The starting design was a 73-residue minibinder against complement C1q-like protein 4 from Procambarus clarkii. Its second and third helices lay against the target's strands, and the loop after them ran alongside one strand.

Target sequence: MSPRGLIMAALLVISTQQDVTLPTETGFRPRPMVTVSPPTTDSNTTLPALAPGSDVAFTVKKAANLTMTLPATVIFQEVVTNAGEAWHQNSSEFVVPVDGGYFLTFNAVGGNSSDFTMALLKNKVPQVTAYGTLSHFEHSSNSVFLELHRGDVVSLQLQEGMIYDHPFNETYTTFTGFLVYHI

Starting binder: HTEEERRQMERDAREIERKIPELAKLNPEVAAAMRKILEKSLGQPTGLANLLVVAEIALASGGLIGAMPNFDN

Folding the sequences together gives this model.
């Protein structure tokens, strides 16, 4: 699968979650069961250095309040895409592997009768924030384009409130990032 | 680059350029930033393909990108 195909598959999941671009009233439901083959990680102990022009991309999904102690890092349970192996699942952080311009976007849904505040952090400094008002399962999102340097750490932080993710296969909480140009 | 890669980069760049005026109607600051990002992505085949995806997302969201870098510094 080409790197472009991996990014497009991850973004299709995000687009269908917003339900703004693909309303279907004919009984056909665009519900992709995204079983995207993750990028193959070499199993040996020597990972190759990134080739010039290599993709760096991640999409992660399914996050819930694991604790009521806030602020807390948003912990993602599933990895959809991890090209360049820069998403660190154990910490739920993107660690920038190469200097470049990156697009980053996230989506979340608030809990029933709860608000929420979620921030995208670079090196623990907030860059953009999504706010869901006190409502019933309100969606909120934000996106950012950043020039980042190798070793920068990007994560999401739930600063207040509660987020909800569907108990079955449907997904509301997502975080996607990808390299656009090298510096 | 192979000749096919060059042609694909040219097609992607033209498609991005066509979307920029539409984006400017929604969010002029995002459109201006997209022009600068396009310049930085020239000669990078993966970069142009990815930028086209960013442009499509920006249009679908009504031009909502919460922050862009300051390229004048």
């Amino acid at each position: 699968m080409s790197p472009r195909g991996l990014i497009m598959a991850a973004l299709l999941v995000i687009s269908t979650q917003q339900d703004v671009t693909l309303p279907t009233e004919t009984g056909f439901r665009p519900r992709p069961m995204v079983t995207v083959s993750p990028p193959t990680t070499d199993s040996n102990t020597t990972l190759p250095a990134l080739a010039p022009g290599s993709d760096v991309a991640f999409t992660v999904k399914k996050a819930a309040n694991l604790t009521m102690t806030l602020p807390a890092t948003v912990i993602f349970q599933e990895v959809v895409t991890n090209a360049g192996e820069a998403w660190h699942q154990n910490s739920s952080e993107f660690v920038v592997p190469v200097d470049g311009g990156y697009f980053l976007t996230f989506n979340a849904v608030g809990g029933n009768s709860s608000d929420f505040t979620m921030a995208l952090l670079k090196n623990k400094v907030p860059q953009v924030t999504a706010y869901g008002t006190l409502s019933h399962f309100e969606h909120s999102s934000n996106s950012v384009f950043l020039e980042l340097h190798r070793g920068d750490v990007v994560s999401l932080q739930l600063q207040e409130g509660m987020i909800y993710d569907h108990p079955f296969n449907e997904t509301y909480t997502t975080f996607t990032g990808f390299l656009v140009y090298h510096i | 680059h192979t000749e096919e890669e060059r042609r694909q980069m040219e097609r992607d760049a033209r498609e991005i350029e066509r979307k920029i005026p539409e984006l400017a109607k929604l969010n002029p600051e995002v459109a201006a930033a997209m022009r600068k990002i396009l310049e930085k992505s020239l000669g990078q085949p993966t970069g142009l393909a990815n930028l086209l995806v960013v442009a499509e997302i920006a249009l679908a969201s009504g031009g909502l990108i919460g922050a862009m870098p300051n390229f004048d510094n």

Binder I37, L51, V54 and I57 covered a largely hydrophobic surface formed by target F103, F145, F178, V180 and Y181. In the loop, binder G66 and A67 made backbone hydrogen bonds with target S143 and F145, while binder D12 and K40 formed salt bridges with target R4 and E147. All structures and outcomes here were computed rather than measured, and real binding may differ.

## Step 1: I37T + A67D

Binder I37 rested against target F145 and Y181, and binder A67 against target V144. In the I37T + A67D variant, the predicted hold on the target was far weaker, so the starting design remained the parent sequence. The variant could not be placed reliably. Added polarity at two hydrophobic contacts is a plausible cause, though neither mutation was tested alone.

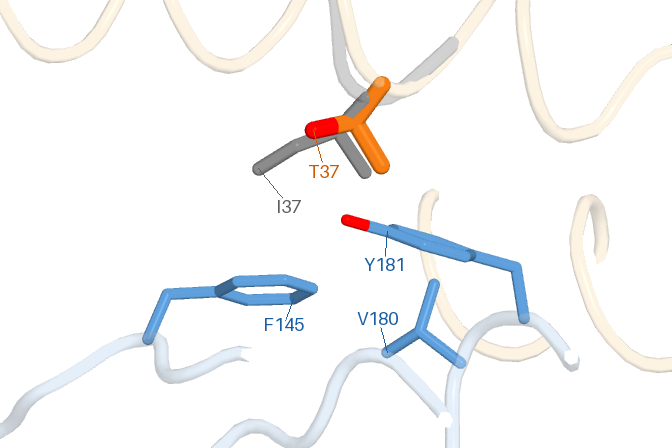
I37T overlaid on the earlier pose, with the old side chain gray, the new one orange, and target F145, V180 and Y181 blue. Throughout, dashed lines are the polar contacts of just the one model drawn; the text goes by what most predictions agree on, which may be fewer bonds.

## Step 2: A67K

Binder A67 offered target V144 only a methyl group. Following A67K, the target was predicted to be bound better, and this variant became the parent sequence. In a shifted pose, the lysine kept alanine's contacts, reached target L146 and hydrogen-bonded to target Q127. Lysine probably suits this site because its carbon chain can lie along hydrophobic residues while its amine reaches a polar partner.

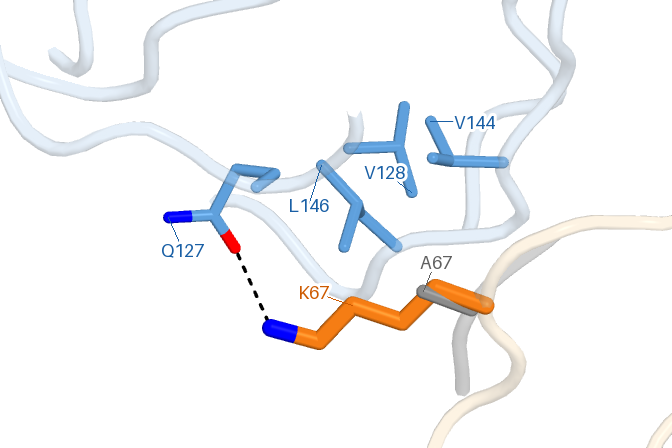
A67K beside target Q127, V128, V144 and L146.

## Step 3: I37V + K67R

Binder I37 touched target F145 and Y181, while binder K67 engaged target Q127 and V144 through L146. Variant I37V + K67R showed a large loss in computed affinity and was dropped. Valine kept both aromatic partners, but the pose moved and arginine only grazed target S141. The loop's backbone pairing with target S143 and F145 disappeared, which may explain the loss, although either mutation could have contributed.

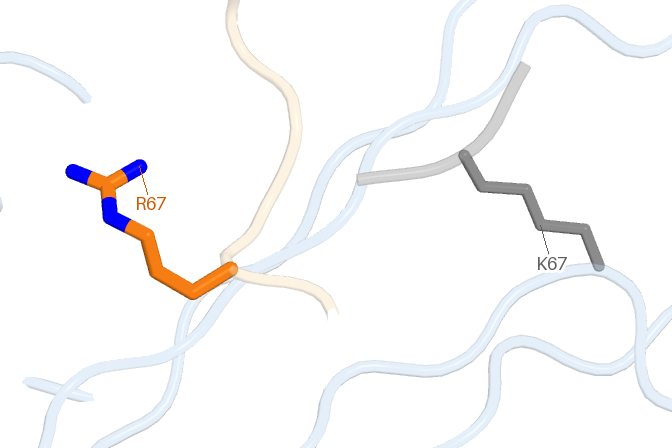
K67R, with the old binder overlaid on the new pose and no target residue near enough to draw.

## Step 4: Q44R + I57L

Binder Q44 touched target Y181 and hydrogen-bonded to the backbone of target H182, while binder I57 met target F103. In the Q44R + I57L variant, the modelled hold was far weaker, and the parent sequence stayed. The binder shifted, with leucine contacting target L11 and F103. Arginine leaned on target H182 but lost the hydrogen bond and the tyrosine contact, perhaps part of the cost.

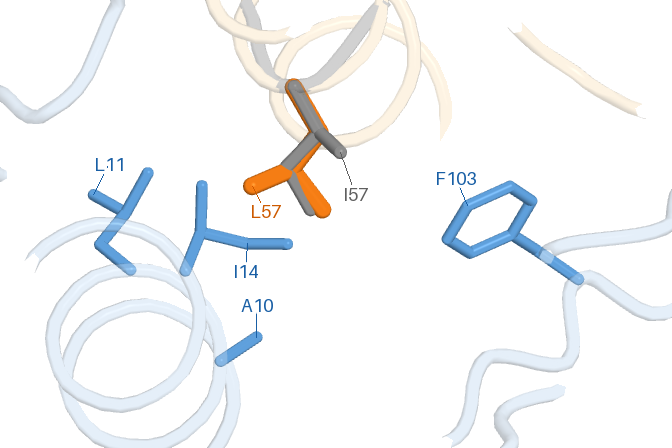
I57L in the new pose, near target A10, L11, I14 and F103.

## Step 5: K40D + A49P

Binder K40 paired with target E147 and lay against target Y181, whereas binder A49 had no regular partner. Following K40D + A49P, binding was expected to be far worse, and both were discarded. No dependable pose emerged. Losing lysine's fit, placing an acid near a glutamate or disturbing helix 3 with proline could each be responsible.

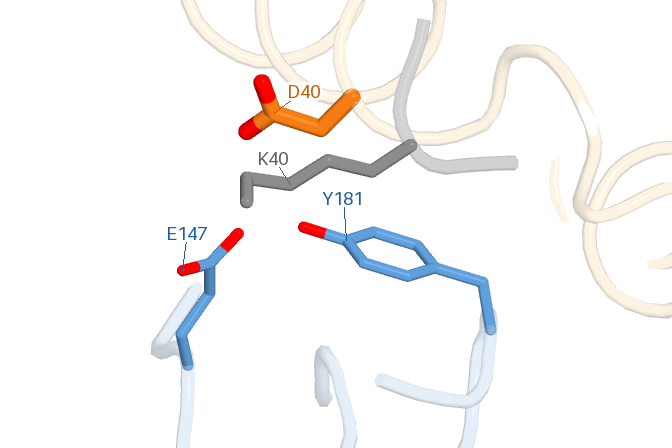
K40D beside target E147 and Y181.

## Step 6: E56D

Binder E56, in helix 3, touched target F28. Variant E56D gave a predicted loss in affinity and was not kept. The pose changed, and aspartate found no lasting contact. Since the charge was conserved, its shorter reach or poorer helix-forming tendency may have mattered.

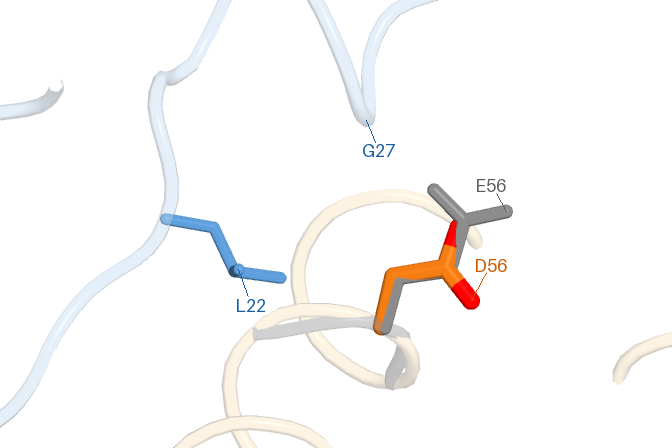
E56D in the new pose, near target L22 and G27.

## Step 7: G47A + L64K

Binder G47, in helix 3, only brushed target V180, and binder L64, in the loop, had no consistent contact. In the G47A + L64K variant, the predicted hold was stronger, and both mutations entered the parent sequence. As the pose adjusted, alanine met target Y181, binder Q44 left that ring, and the new lysine skimmed target S143. Binder D12 also regained its salt bridge with target R4. Alanine may fill a small gap and steady the helix, but its share cannot be separated from lysine's.

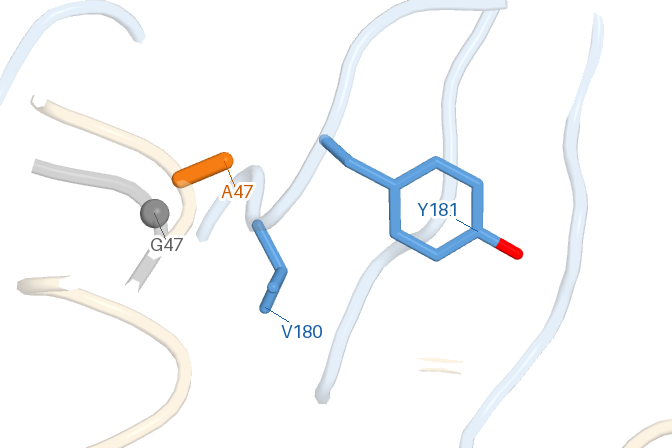
G47A beside target V180 and Y181.

## Step 8: S41V + I57M

Binder S41, in helix 2, scarcely reached target V180 and Y181, while binder I57 touched target L11 and F103. Following S41V + I57M, the target was predicted to be bound better, and both were carried forward. Valine settled against target Y181, and methionine retained target F103. Better hydrophobic coverage may have outweighed the loss of the salt bridges from binder D12 and K40 and the hydrogen bond from binder Q44.

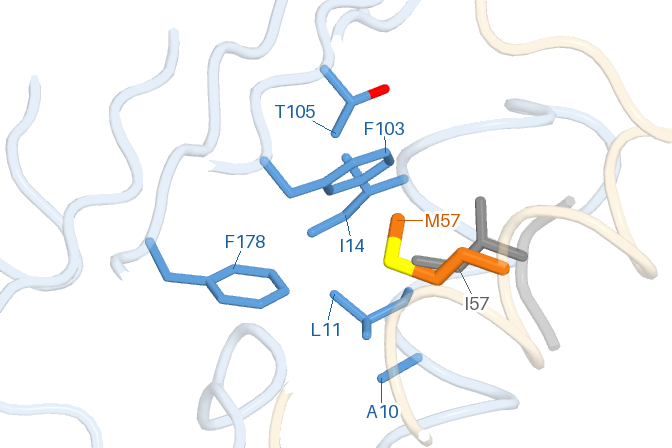
I57M among target A10, L11, I14, F103, T105 and F178.

## Step 9: I65L

Binder I65, in the loop, nestled against target F103, S143 and V144. Variant I65L showed a large loss in modelled affinity, leaving the parent sequence unchanged. Leucine kept the same partners, but the pose shifted: binder T46 left target G53, and binder V53 reached target I7. The contacts hardly explain so large a loss. Isoleucine's branching near the backbone may favor the extended shape needed for strand pairing.

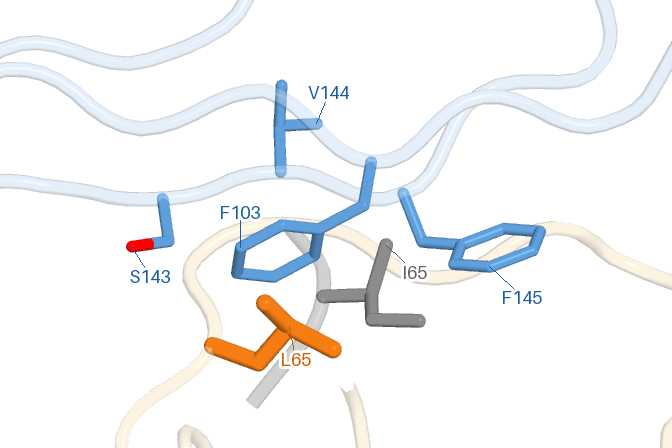
I65L beside target F103, S143, V144 and F145.

## Step 10: I37V + N50S

Binder I37 lay against target F145 and Y181, and binder N50, in helix 3, hydrogen-bonded to the backbone of target L179 and V180. In the I37V + N50S variant, the computed hold was weaker, and neither mutation was retained. Valine preserved its partners, while serine touched target F178 and V180 without those hydrogen bonds. Serine may be too short to make them, though the smaller valine could also have carried a cost.

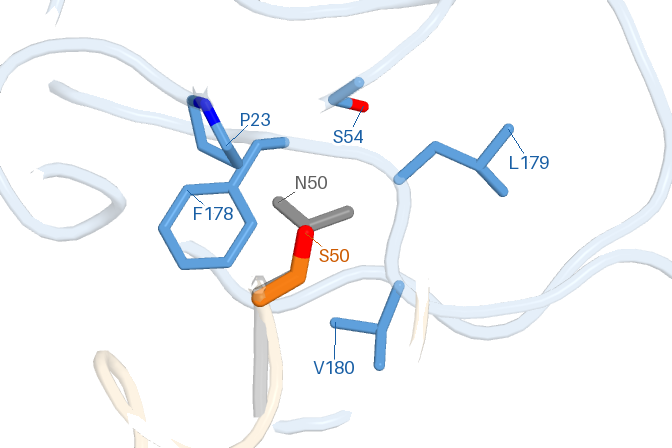
N50S in the new pose, near target F178, L179 and V180.

## Step 11: V54T + K64M

Binder V54 sat among target F103, F145 and F178, and binder K64 now hydrogen-bonded to the backbone of target S141. Following V54T + K64M, binding was expected to be worse, so the parent sequence stood. In an altered pose, threonine lost target F178, and methionine only brushed target N142 and S143. A hydroxyl among aromatic rings and the missing lysine hydrogen bond are both plausible penalties.

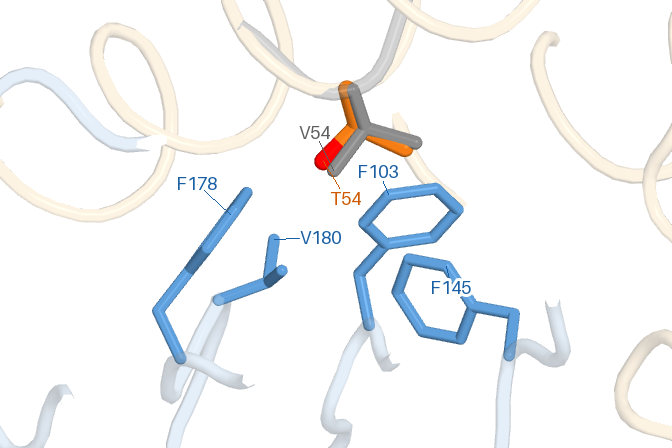
V54T in the new pose, among target F103, F145, F178 and V180.

## Step 12: T46Q + F71R

Binder T46, in helix 3, rested on target G53, while binder F71, in the loop, lightly touched target E147 and Y181. Variant T46Q + F71R gave a large predicted loss in affinity and was set aside. The binder moved, leaving glutamine grazing target D55 and arginine without a stable partner. The lost close fit may have mattered more than the restored salt bridge between binder K40 and target E147.

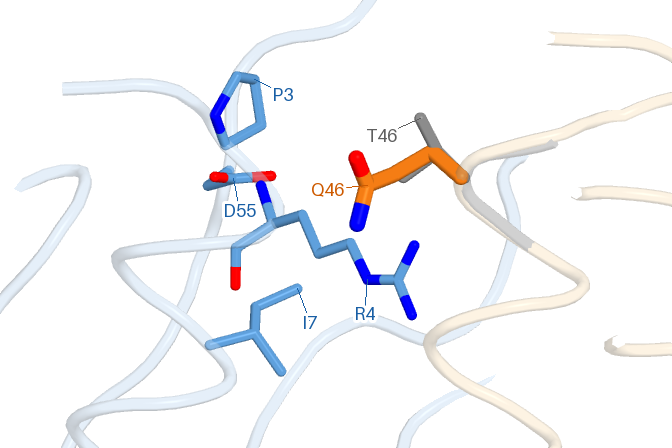
T46Q in the new pose, near target P3, R4, I7 and D55.

## Step 13: A60E + G66N

Binder A60, in helix 3, made no persistent contact, while the backbone of binder G66 bonded to target N142 and S143. In the A60E + G66N variant, the modelled hold was weaker, and the parent sequence stayed. Glutamate found no partner, asparagine hydrogen-bonded to both of glycine's partners, and binder T46 lost target G53. These contacts offer no clear explanation, though the loop may prefer glycine's backbone freedom.

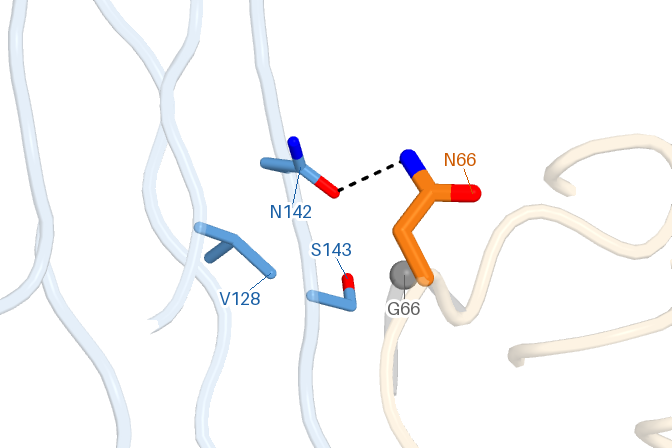
G66N beside target V128, N142 and S143.

## Step 14: K40Y

Binder K40 still lay against target Y181, without its salt bridge. Following K40Y, the target was predicted to be bound far worse, and lysine was retained. The variant's placement was too uncertain to read contacts from. A rigid ring may not fit where the slender, flexible lysine did.

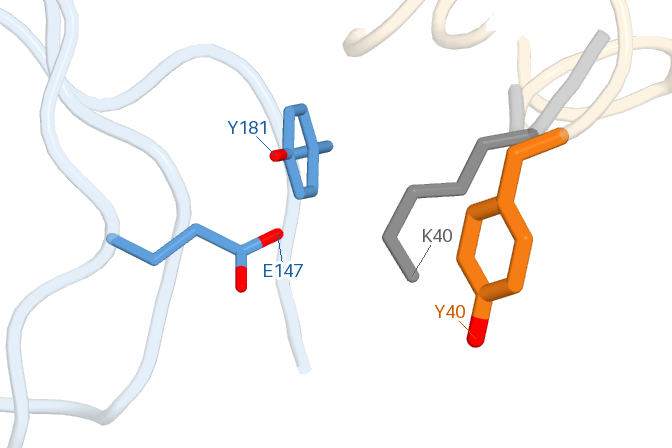
K40Y overlaid on the earlier pose, beside target E147 and Y181.

## Step 15: K40R + E56L

Binder K40 touched target Y181, and binder E56 now touched target M8. Variant K40R + E56L showed a large loss in computed affinity and was dropped. No trustworthy pose was found. Positive charge alone may not suffice at binder position 40, but replacing the glutamate could also be responsible.

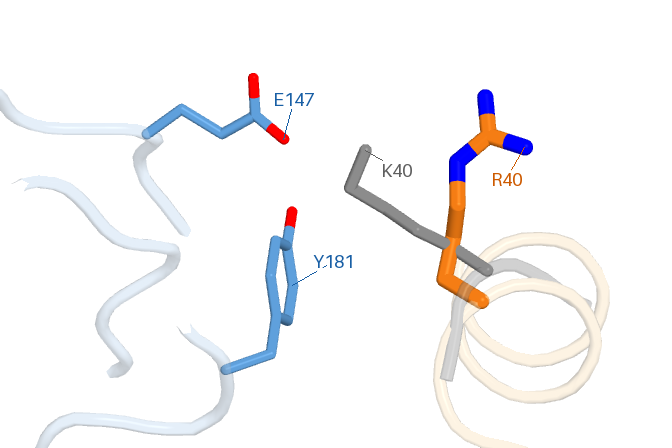
K40R overlaid on the earlier pose, beside target E147 and Y181.

## The resulting design

The best design came from step 8 and carried S41V + G47A + I57M + L64K + A67K. It was predicted to bind far better than the start, with a confidently modelled interface.

Final binder: HTEEERRQMERDAREIERKIPELAKLNPEVAAAMRKILEKVLGQPTALANLLVVAEMALASGGKIGKMPNFDN

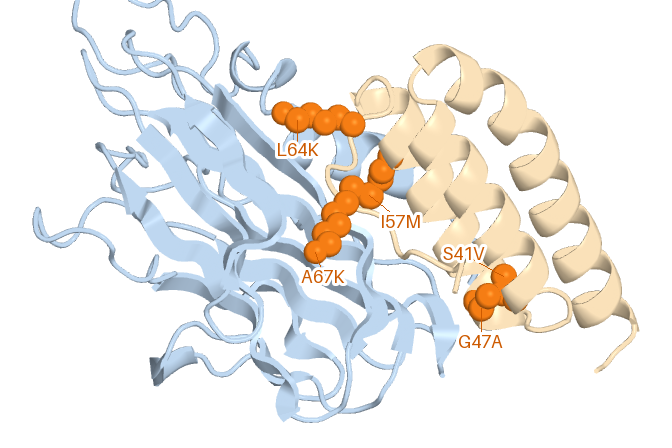
The final complex, with the target pale blue, the binder pale orange and side chains that differ from the start as orange spheres.

The predictions favored hydrophobic helix faces over the target's aromatic surface: binder I37, V41 and A47 against target Y181, binder L51 against target V180, and binder V53, V54 and M57 across target F103, F145 and F178. They also favored a loop paired with the target strand from S143 to F145, with isoleucine at binder position 65, glycine at 66 and lysine at 67. Binder N50 and K64 supplied hydrogen bonds to the target's backbone.

Single mutations argued against tyrosine for binder K40, aspartate for E56 and even leucine for I65. Paired mutations argued, less directly, against shrinking binder I37 or N50, making V54 polar, or placing aspartate or arginine at 40 or 67. Overall, the predictions favored close side-chain fit and intact backbone pairing over additional salt bridges.